The target is a surface-adhesin protein E-like domain from a Betaproteobacteria bacterium. Its site combines a strand surface with neighbouring loops and the start of a helix.

Target sequence: MKHLMTTILCAFTAHAWAAWDVLTISADKQVVIYAETATLRREGDFVFTWVIYNRSTAAPDGSLSSKALNQYDCNQYQARSWEQSFFDAPMATGNRLPGRGRNVCEASDSLETGTQARCESPWLPVKRGTTGEDLLRALCVF

Starting minibinder, 66 residues: MGDSFYMALFDTEEDMEDVFRELAERLLKDSDLPEEEIKFLLREVAGDSEKVAKLLFKIYEEVKNA

Predicted structure:
């Protein structure tokens, strides 16, 4: 068992090099918002990044976290999500909840390299003086 | 559930639902979709922000593919 645990740790250390930075917290303080800024892509006025939403209490569907591929428009102050997955443990660990969170970009389709995503969603406004603005400004400095 | 992205964007569910409803209605005016039936469905899900969001995204996909 010790040899198996060592092998697993080596695999996890390669995985653990993706760091999550805390960006902000939701207005109701239930959700801490993280981004994988080391892999963030800036394309003109757009920022593309993976974001984790880590909940202090479970949502009605039993999820404790979700992970999304988000796009932010730094010029027009708007945002949309391309892909979302939901998990029954913190920080996108544990079990992925199948068929839950039926957003436009659920499950197998991805904006990641080589994948045509059909799940474009409408742009949503980022209003000044909100948590959404704090998040957008933190991301748009990149 | 799918509300984490939206809750992190909007400070209240009321503001989120109002924005979603307004966007859906604007999309309907630019579409060939059955506007009055869909407006009825939007009223039927009042107070359920997740259902409003799902209906908005369904409308968006239909308009985009038209």
């Amino acid at each position: 068992m010790k040899h198996l645990m060592t092998t697993i740790l080596c695999a996890f250390t390669a995985h653990a090099w993706a760091a999550w930075d805390v960006l902000t917290i939701s207005a109701d303080k239930q959700v801490v918002i993280y981004a994988e800024t080391a892999t963030l892509r800036r394309e003109g006025d757009f920022v593309f990044t993976w974001v984790i939403y880590n909940r202090s209490t479970a949502a009605p569907d039993g999820s404790l976290s979700s992970k999304a591929l988000n796009q932010y428009d730094c010029n027009q102050y708007q945002a949309r999500s391309w892909e979302q997955s939901f998990f029954d443990a913190p920080m996108a660990t544990g079990n992925r909840l199948p068929g839950r969170g039926r957003n436009v970009c659920e499950a197998s389709d991805s904006l990641e390299t080589g994948t045509q995503a059909r799940c474009e969603s409408p742009w949503l406004p980022v209003k000044r003086g909100t948590t959404g603005e704090d998040l957008l400004r933190a991301l748009c400095v990149f | 559930m799918g509300d984490s992205f939206y809750m992190a964007l909007f400070d209240t569910e009321e503001d989120m639902e109002d924005v979603f409803r307004e966007l859906a209605e604007r999309l309907l005016k630019d579409s060939d979709l059955p506007e009055e039936e869909i407006k009825f469905l939007l009223r039927e899900v009042a107070g359920d922000s997740e259902k409003v969001a799902k209906l908005l995204f369904k409308i968006y996909e239909e308009v985009k593919n038209a």

The structures and binding effects described here all come from computation, not from laboratory tests. Each step edits the running best, initially this starting design, and is compared with it.

Suppose we introduce M1→R/Y6→H/E61→I: what happens to binding? Predicted binding falls sharply. Binder M1 and E61 make little contact, while loop residue Y6 rests on target L124. The more polar histidine may suit that leucine poorly, but the variant has no reliable pose to check.

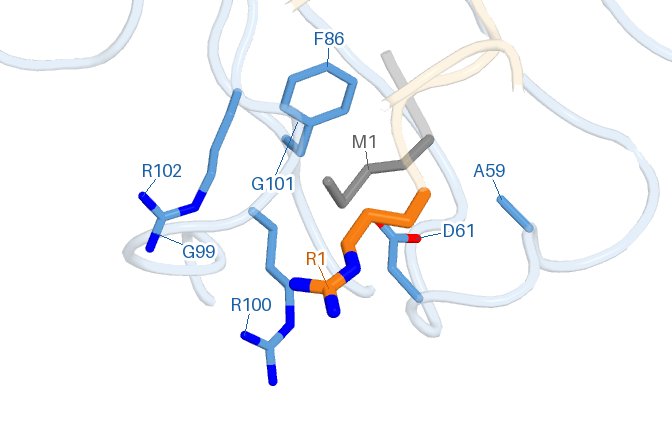
M1→R overlaid on the earlier pose near target F86 and R100, with the old side chain gray, the new one orange and target residues blue. Only one of the repeated predictions is pictured each time, with dashes for its possible hydrogen bonds; the text follows the consensus of the predictions, so the two can differ.

What is the likely effect of M1→S/K54→D? A large loss in binding is predicted. Neither M1, at the binder's tip, nor K54, in its third helix, holds a steady contact. The variant cannot be placed with confidence, and the old contacts do not explain why.

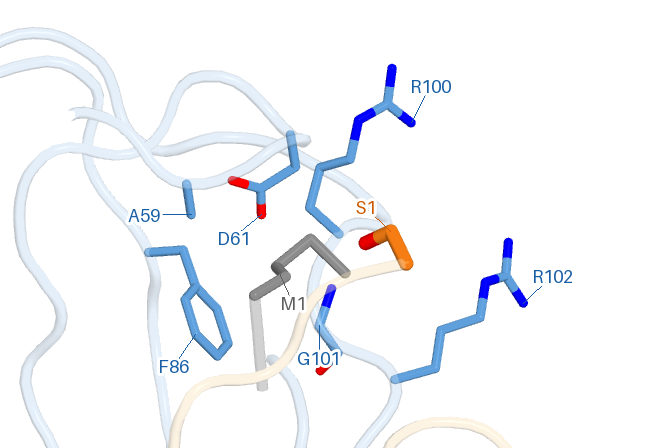
M1→S overlaid on the earlier pose near target A59, F86 and R100.

If we introduce G2→H/A8→V/L9→N, should we expect the binder to improve? No, expect a decline. In the binder's opening loop, G2 grazes target F86, A8 sits against Y53, and L9 against L124 and V126. Crowding or lost hydrophobic contact could be responsible, though the new pose is uncertain.

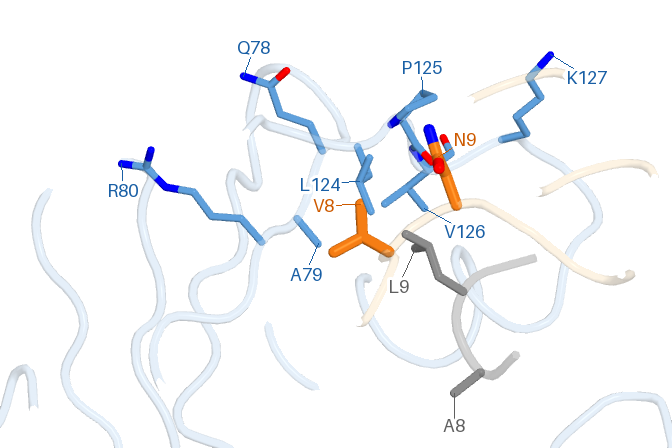
A8→V/L9→N overlaid on the earlier pose near target L124 and V126.

True or false: L23→F/L56→Y/F57→W would outperform the running best? False, it is predicted to underperform. Binder helix residue L23 touches target L124, F57 touches V104 and P122, and L56 has no steady partner. All the replacements are bulkier and may fit badly, but no dependable pose emerges.

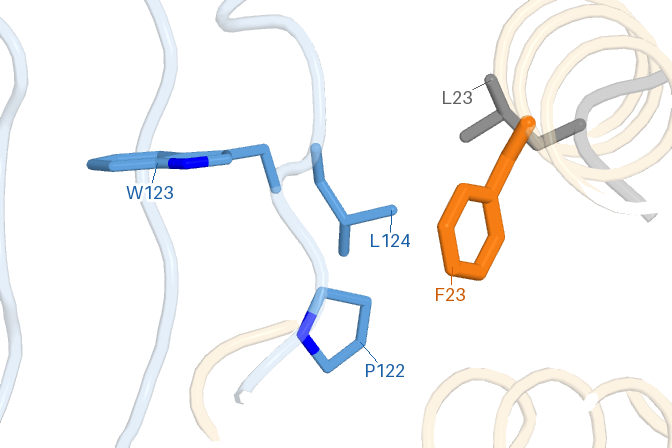
L23→F beside target P122, W123 and L124.

What happens to binding with F10→K/Y60→R? It drops steeply in the prediction. Binder F10 lies on target L124, and Y60 on E120, S121 and P122. Trading these rings for positive charges plausibly spoils nonpolar packing, although the variant's placement is unresolved.

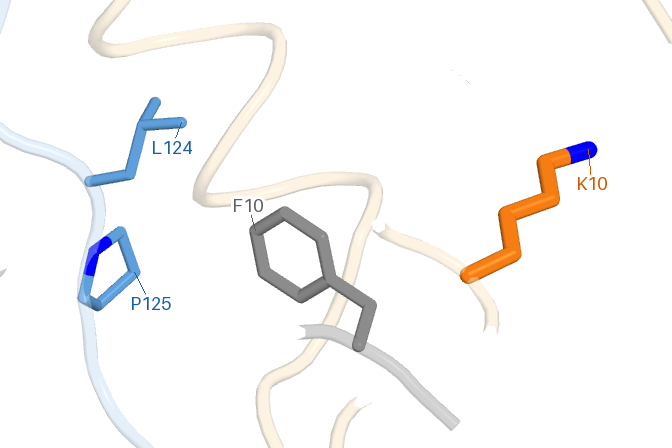
F10→K overlaid on the earlier pose near target L124 and P125.

How is F5→I/F57→S likely to affect binding? A loss is expected. Binder F5 nestles among target strand residues Y53, N70, A79, R80 and S81, while F57 covers V104 and P122. Smaller side chains probably fill these spaces less well, but there is no trustworthy pose to show it.

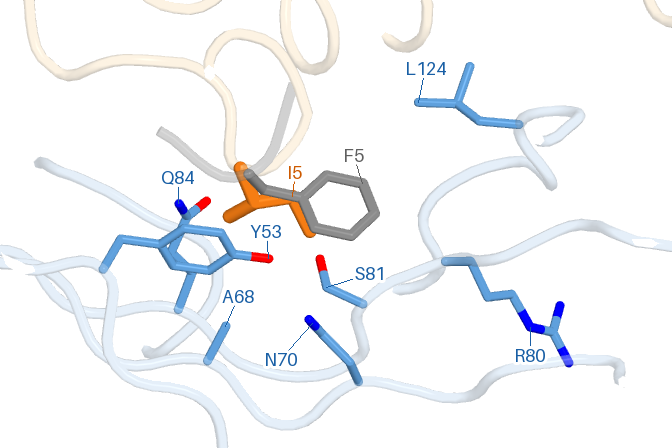
F5→I among target Y53, N70, R80 and S81.

Should we expect an improvement from M7→D/L33→R/E37→Q? Yes, a large one is predicted, and this becomes the running best. None of these binder positions had a steady contact, and D7 still has none. Now loop residue R33 brushes target E120, and Q37, in the second helix, brushes E120 and P122.

The pose shifts: binder M1 hydrogen-bonds through its backbone to target R55, D3 bonds to S63, and F5 reaches L124. Adding a positive charge and removing a negative one near target E120 may help, though no edit is tested alone.

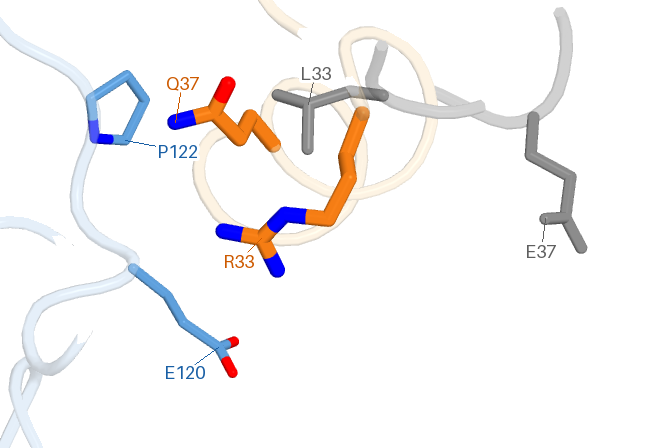
E37→Q/L33→R near target E120 and P122, with the old binder overlaid on the new pose.

True or false: M1→D/F5→M/Q37→M would beat the running best? False, it is predicted to bind more weakly. Binder M37 settles on target P122, but the pose moves and D1 lacks the backbone bond to R55. Binder F5 touched target N70, A79, R80, S81 and L124, whereas M5 touches only Y53 and Q84. Binder D3 also loses its bonds to target S63 and S66. A flexible methionine may anchor this loop less well than a flat ring.

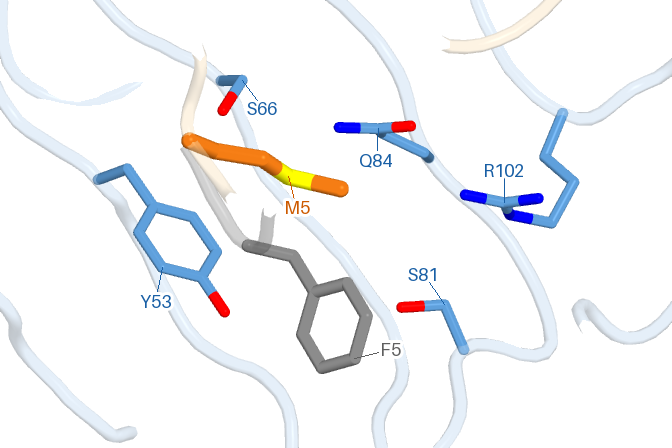
F5→M near target Y53, S81 and Q84, with the old binder overlaid on the new pose.

Say we make D15→T/Q37→K/F40→P: what happens to binding? Predicted binding decreases. Binder T15, in the first helix, still touches target K127 but loses aspartate's salt bridge. K37 makes no steady contact, and P40 gives up phenylalanine's packing on target V104, E120 and S121. Proline may also disturb the second helix. A new salt bridge from binder E22 to target K127 apparently cannot compensate.

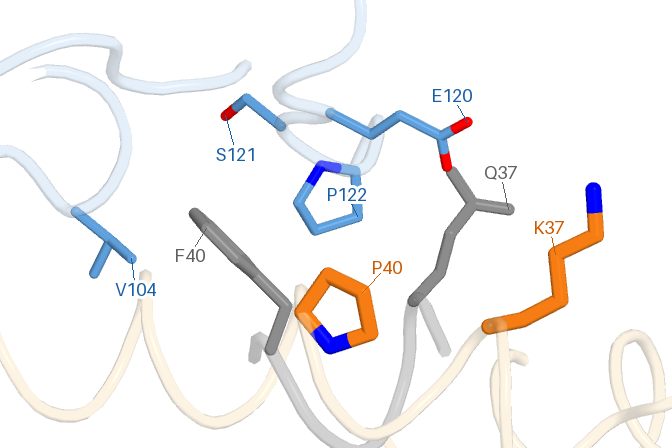
F40→P/Q37→K near target V104, E120, S121 and P122.

What is the likely effect of L9→N/L23→I? A loss in binding is predicted. Binder N9 stays on target L124 and adds a hydrogen bond to the P125 backbone, while I23 turns glancing contact into packing on L124 and P125. However, binder M1 and D3 lose contacts with target R55, and D3 its bond to S63. Those losses may outweigh the local gains.

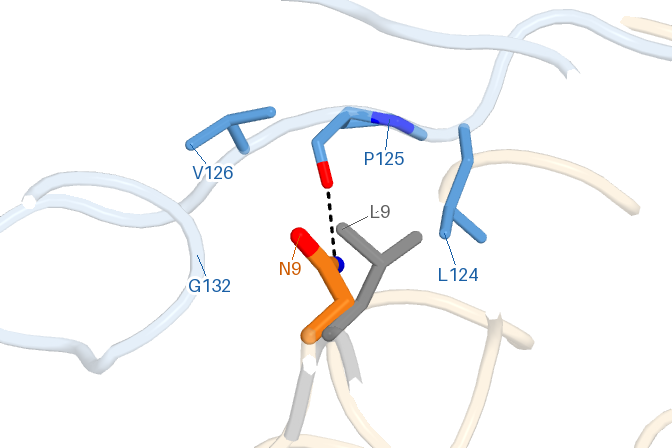
L9→N beside target L124, P125 and V126.

If we introduce S4→W/D15→Y/E22→M, should the binder improve? No, expect a steep decline. Binder S4 lies against target F86, D15 pairs with K127, and E22 rests on P125. Tryptophan may overcrowd the loop, and tyrosine cannot form the salt bridge, but the variant's pose is too uncertain to say.

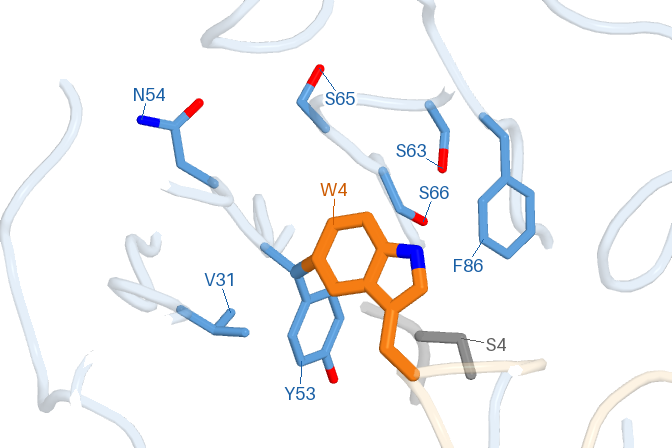
S4→W near target Y53, S65 and F86.

True or false: E14→K/D18→N/L41→K would outperform the running best? False, it is predicted to do far worse, with no convincing pose. Binder E14 grazes target K127, D18 forms a salt bridge with it, and L41 packs on P122. The edits remove negative charge near a lysine and put a charge against a proline, both plausibly costly.

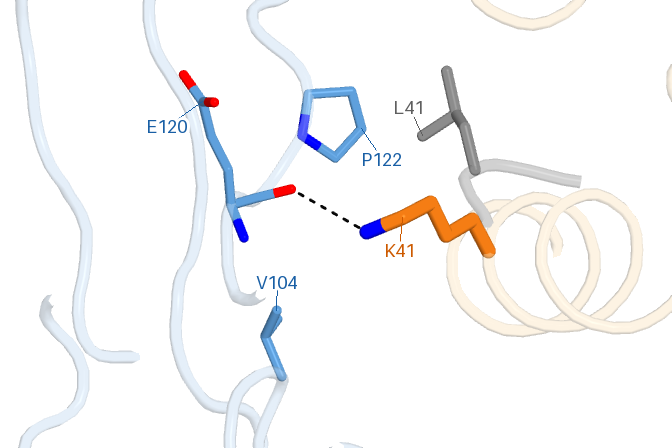
L41→K near target V104, E120 and P122.

What does D3→V/L9→Q/A46→R do to binding? Predicted binding increases, and these edits are carried forward. Binder D3 bonded to target S63 and R100 but sat near the like-charged D61. V3 gives up those bonds and that repulsion, packing on R55, S65 and F86 while keeping the backbone bond to S66. Binder Q9 stays on target L124 and adds a backbone hydrogen bond with G132. Position 46 has no steady contact before or after, so the loop edits at 3 and 9 seem the likelier contributors.

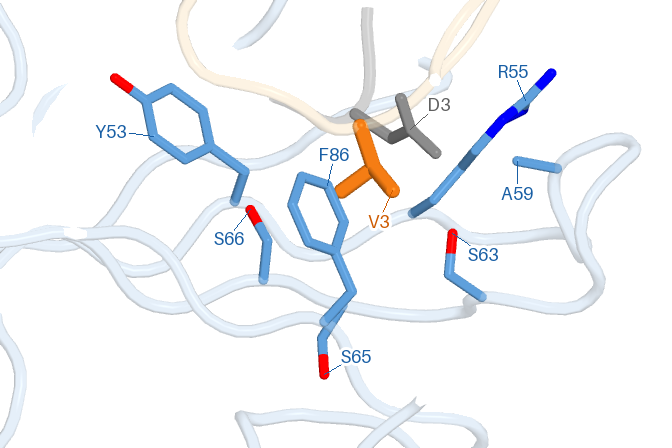
D3→V among target R55, S65, S66 and F86.

What is the likely result of Y6→L/D11→N/R26→F? Binding is predicted to weaken. Binder L6 packs on target L124, where Y6 only skimmed Q84 and S121. N11 keeps the bonds to target T131 and adds one to the G129 backbone, but leaves A27. In the first helix, F26 loses arginine's hydrogen bond to target Q78 and its packing on P125. That loss may matter, as may removing a negative charge near the start of a target helix.

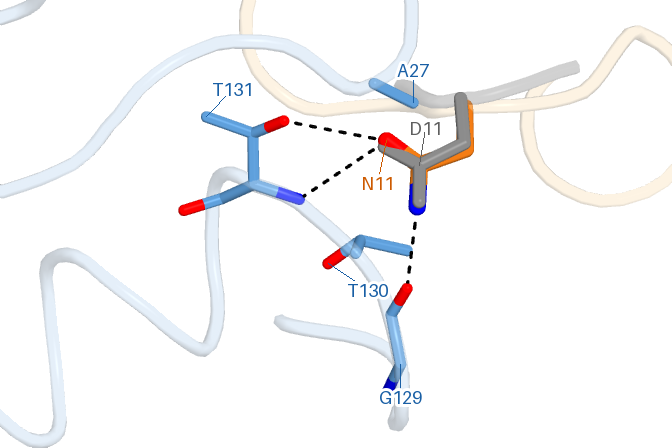
D11→N beside target A27, G129, T130 and T131.

Should we expect Q9→E/L41→V to improve the binder? Yes, improvement is expected, giving a new running best. Binder E9 leaves target L124, hydrogen-bonds to Y53, and pairs its backbone with T131 as well as G132. V41 keeps leucine's contact with target P122. Elsewhere, binder Y6 gains a bond to target S121, and D11 trades a bond to the T131 backbone for one to A27. Glutamate may suit this spot because it accepts the tyrosine's hydrogen bond, though its effect is not isolated.

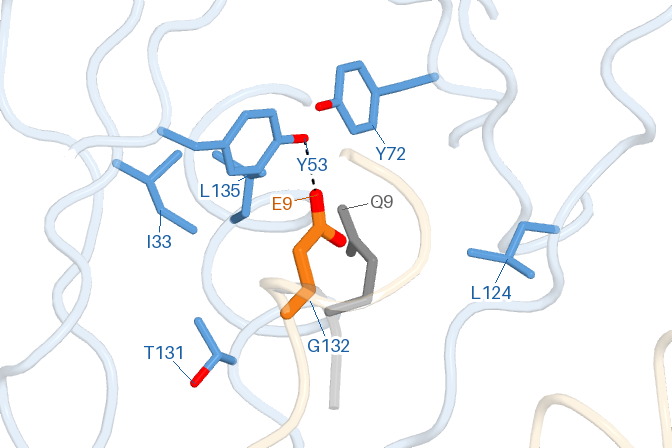
Q9→E near target Y53, T131 and G132.

True or false: A8→W/Q37→H/F40→Q would beat the running best? False, it is predicted to fall far short. Binder A8 fits against target Y53, Q37 against P122, and F40 against E120 and S121. Tryptophan may be too large and glutamine a poor substitute for the ring, but no credible pose is available to tell.

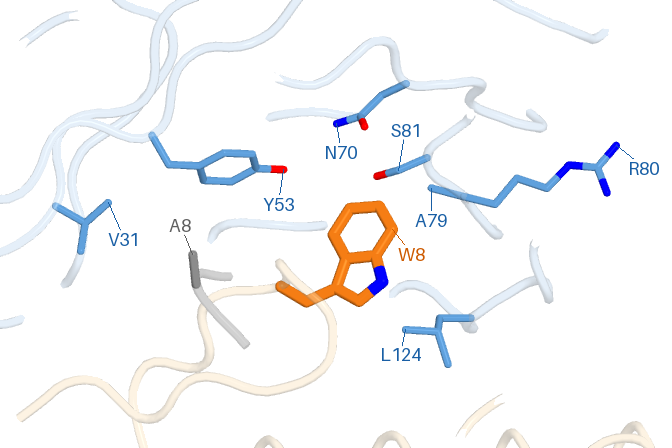
A8→W near target V31, Y53 and N70.

The best design overall carries D3→V/M7→D/L9→E/L33→R/E37→Q/L41→V/A46→R relative to the start. It is predicted to bind far better, with a confidently modelled interface.

Final sequence: MGVSFYDAEFDTEEDMEDVFRELAERLLKDSDRPEEQIKFVLREVRGDSEKVAKLLFKIYEEVKNA

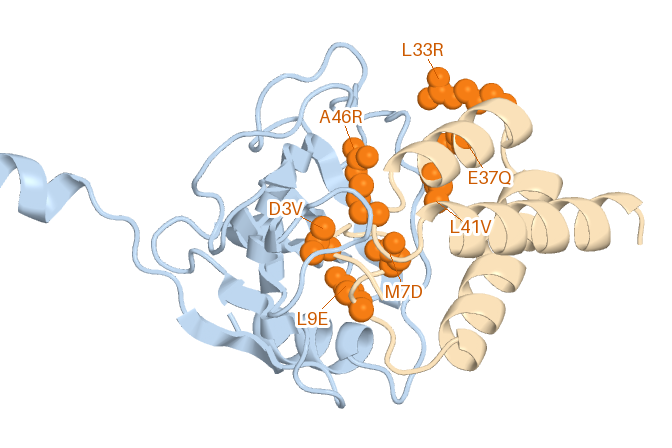
The final complex, with the target pale blue, the binder pale orange and side chains that differ from the start as orange spheres.

Since edits always come in groups, the preferences of single positions remain inferences. Along the target's strands, the predictions favor a binder loop with valine at 3 against F86, small residues at 4 and 8, and an aromatic ring at 5 between Y53 and L124. They favor glutamate at 9 bonding to target Y53, and aspartate at 11 bonding to T131.

On the binder's helices, they favor acids at 15 and 18 for target K127, and arginine at 26 for Q78 and P125. Target P122 appears to want uncharged neighbours, such as binder L23, L27, Q37 and V41, with F40 packing on S121 alongside. Near target E120, the favored design has arginines at 33 and 43 and no acid at 37. The changes to avoid are bulk at binder positions 4 and 8, loss of the rings at 5 and 40, loss of the acids facing target K127, and charge pressed against target P122.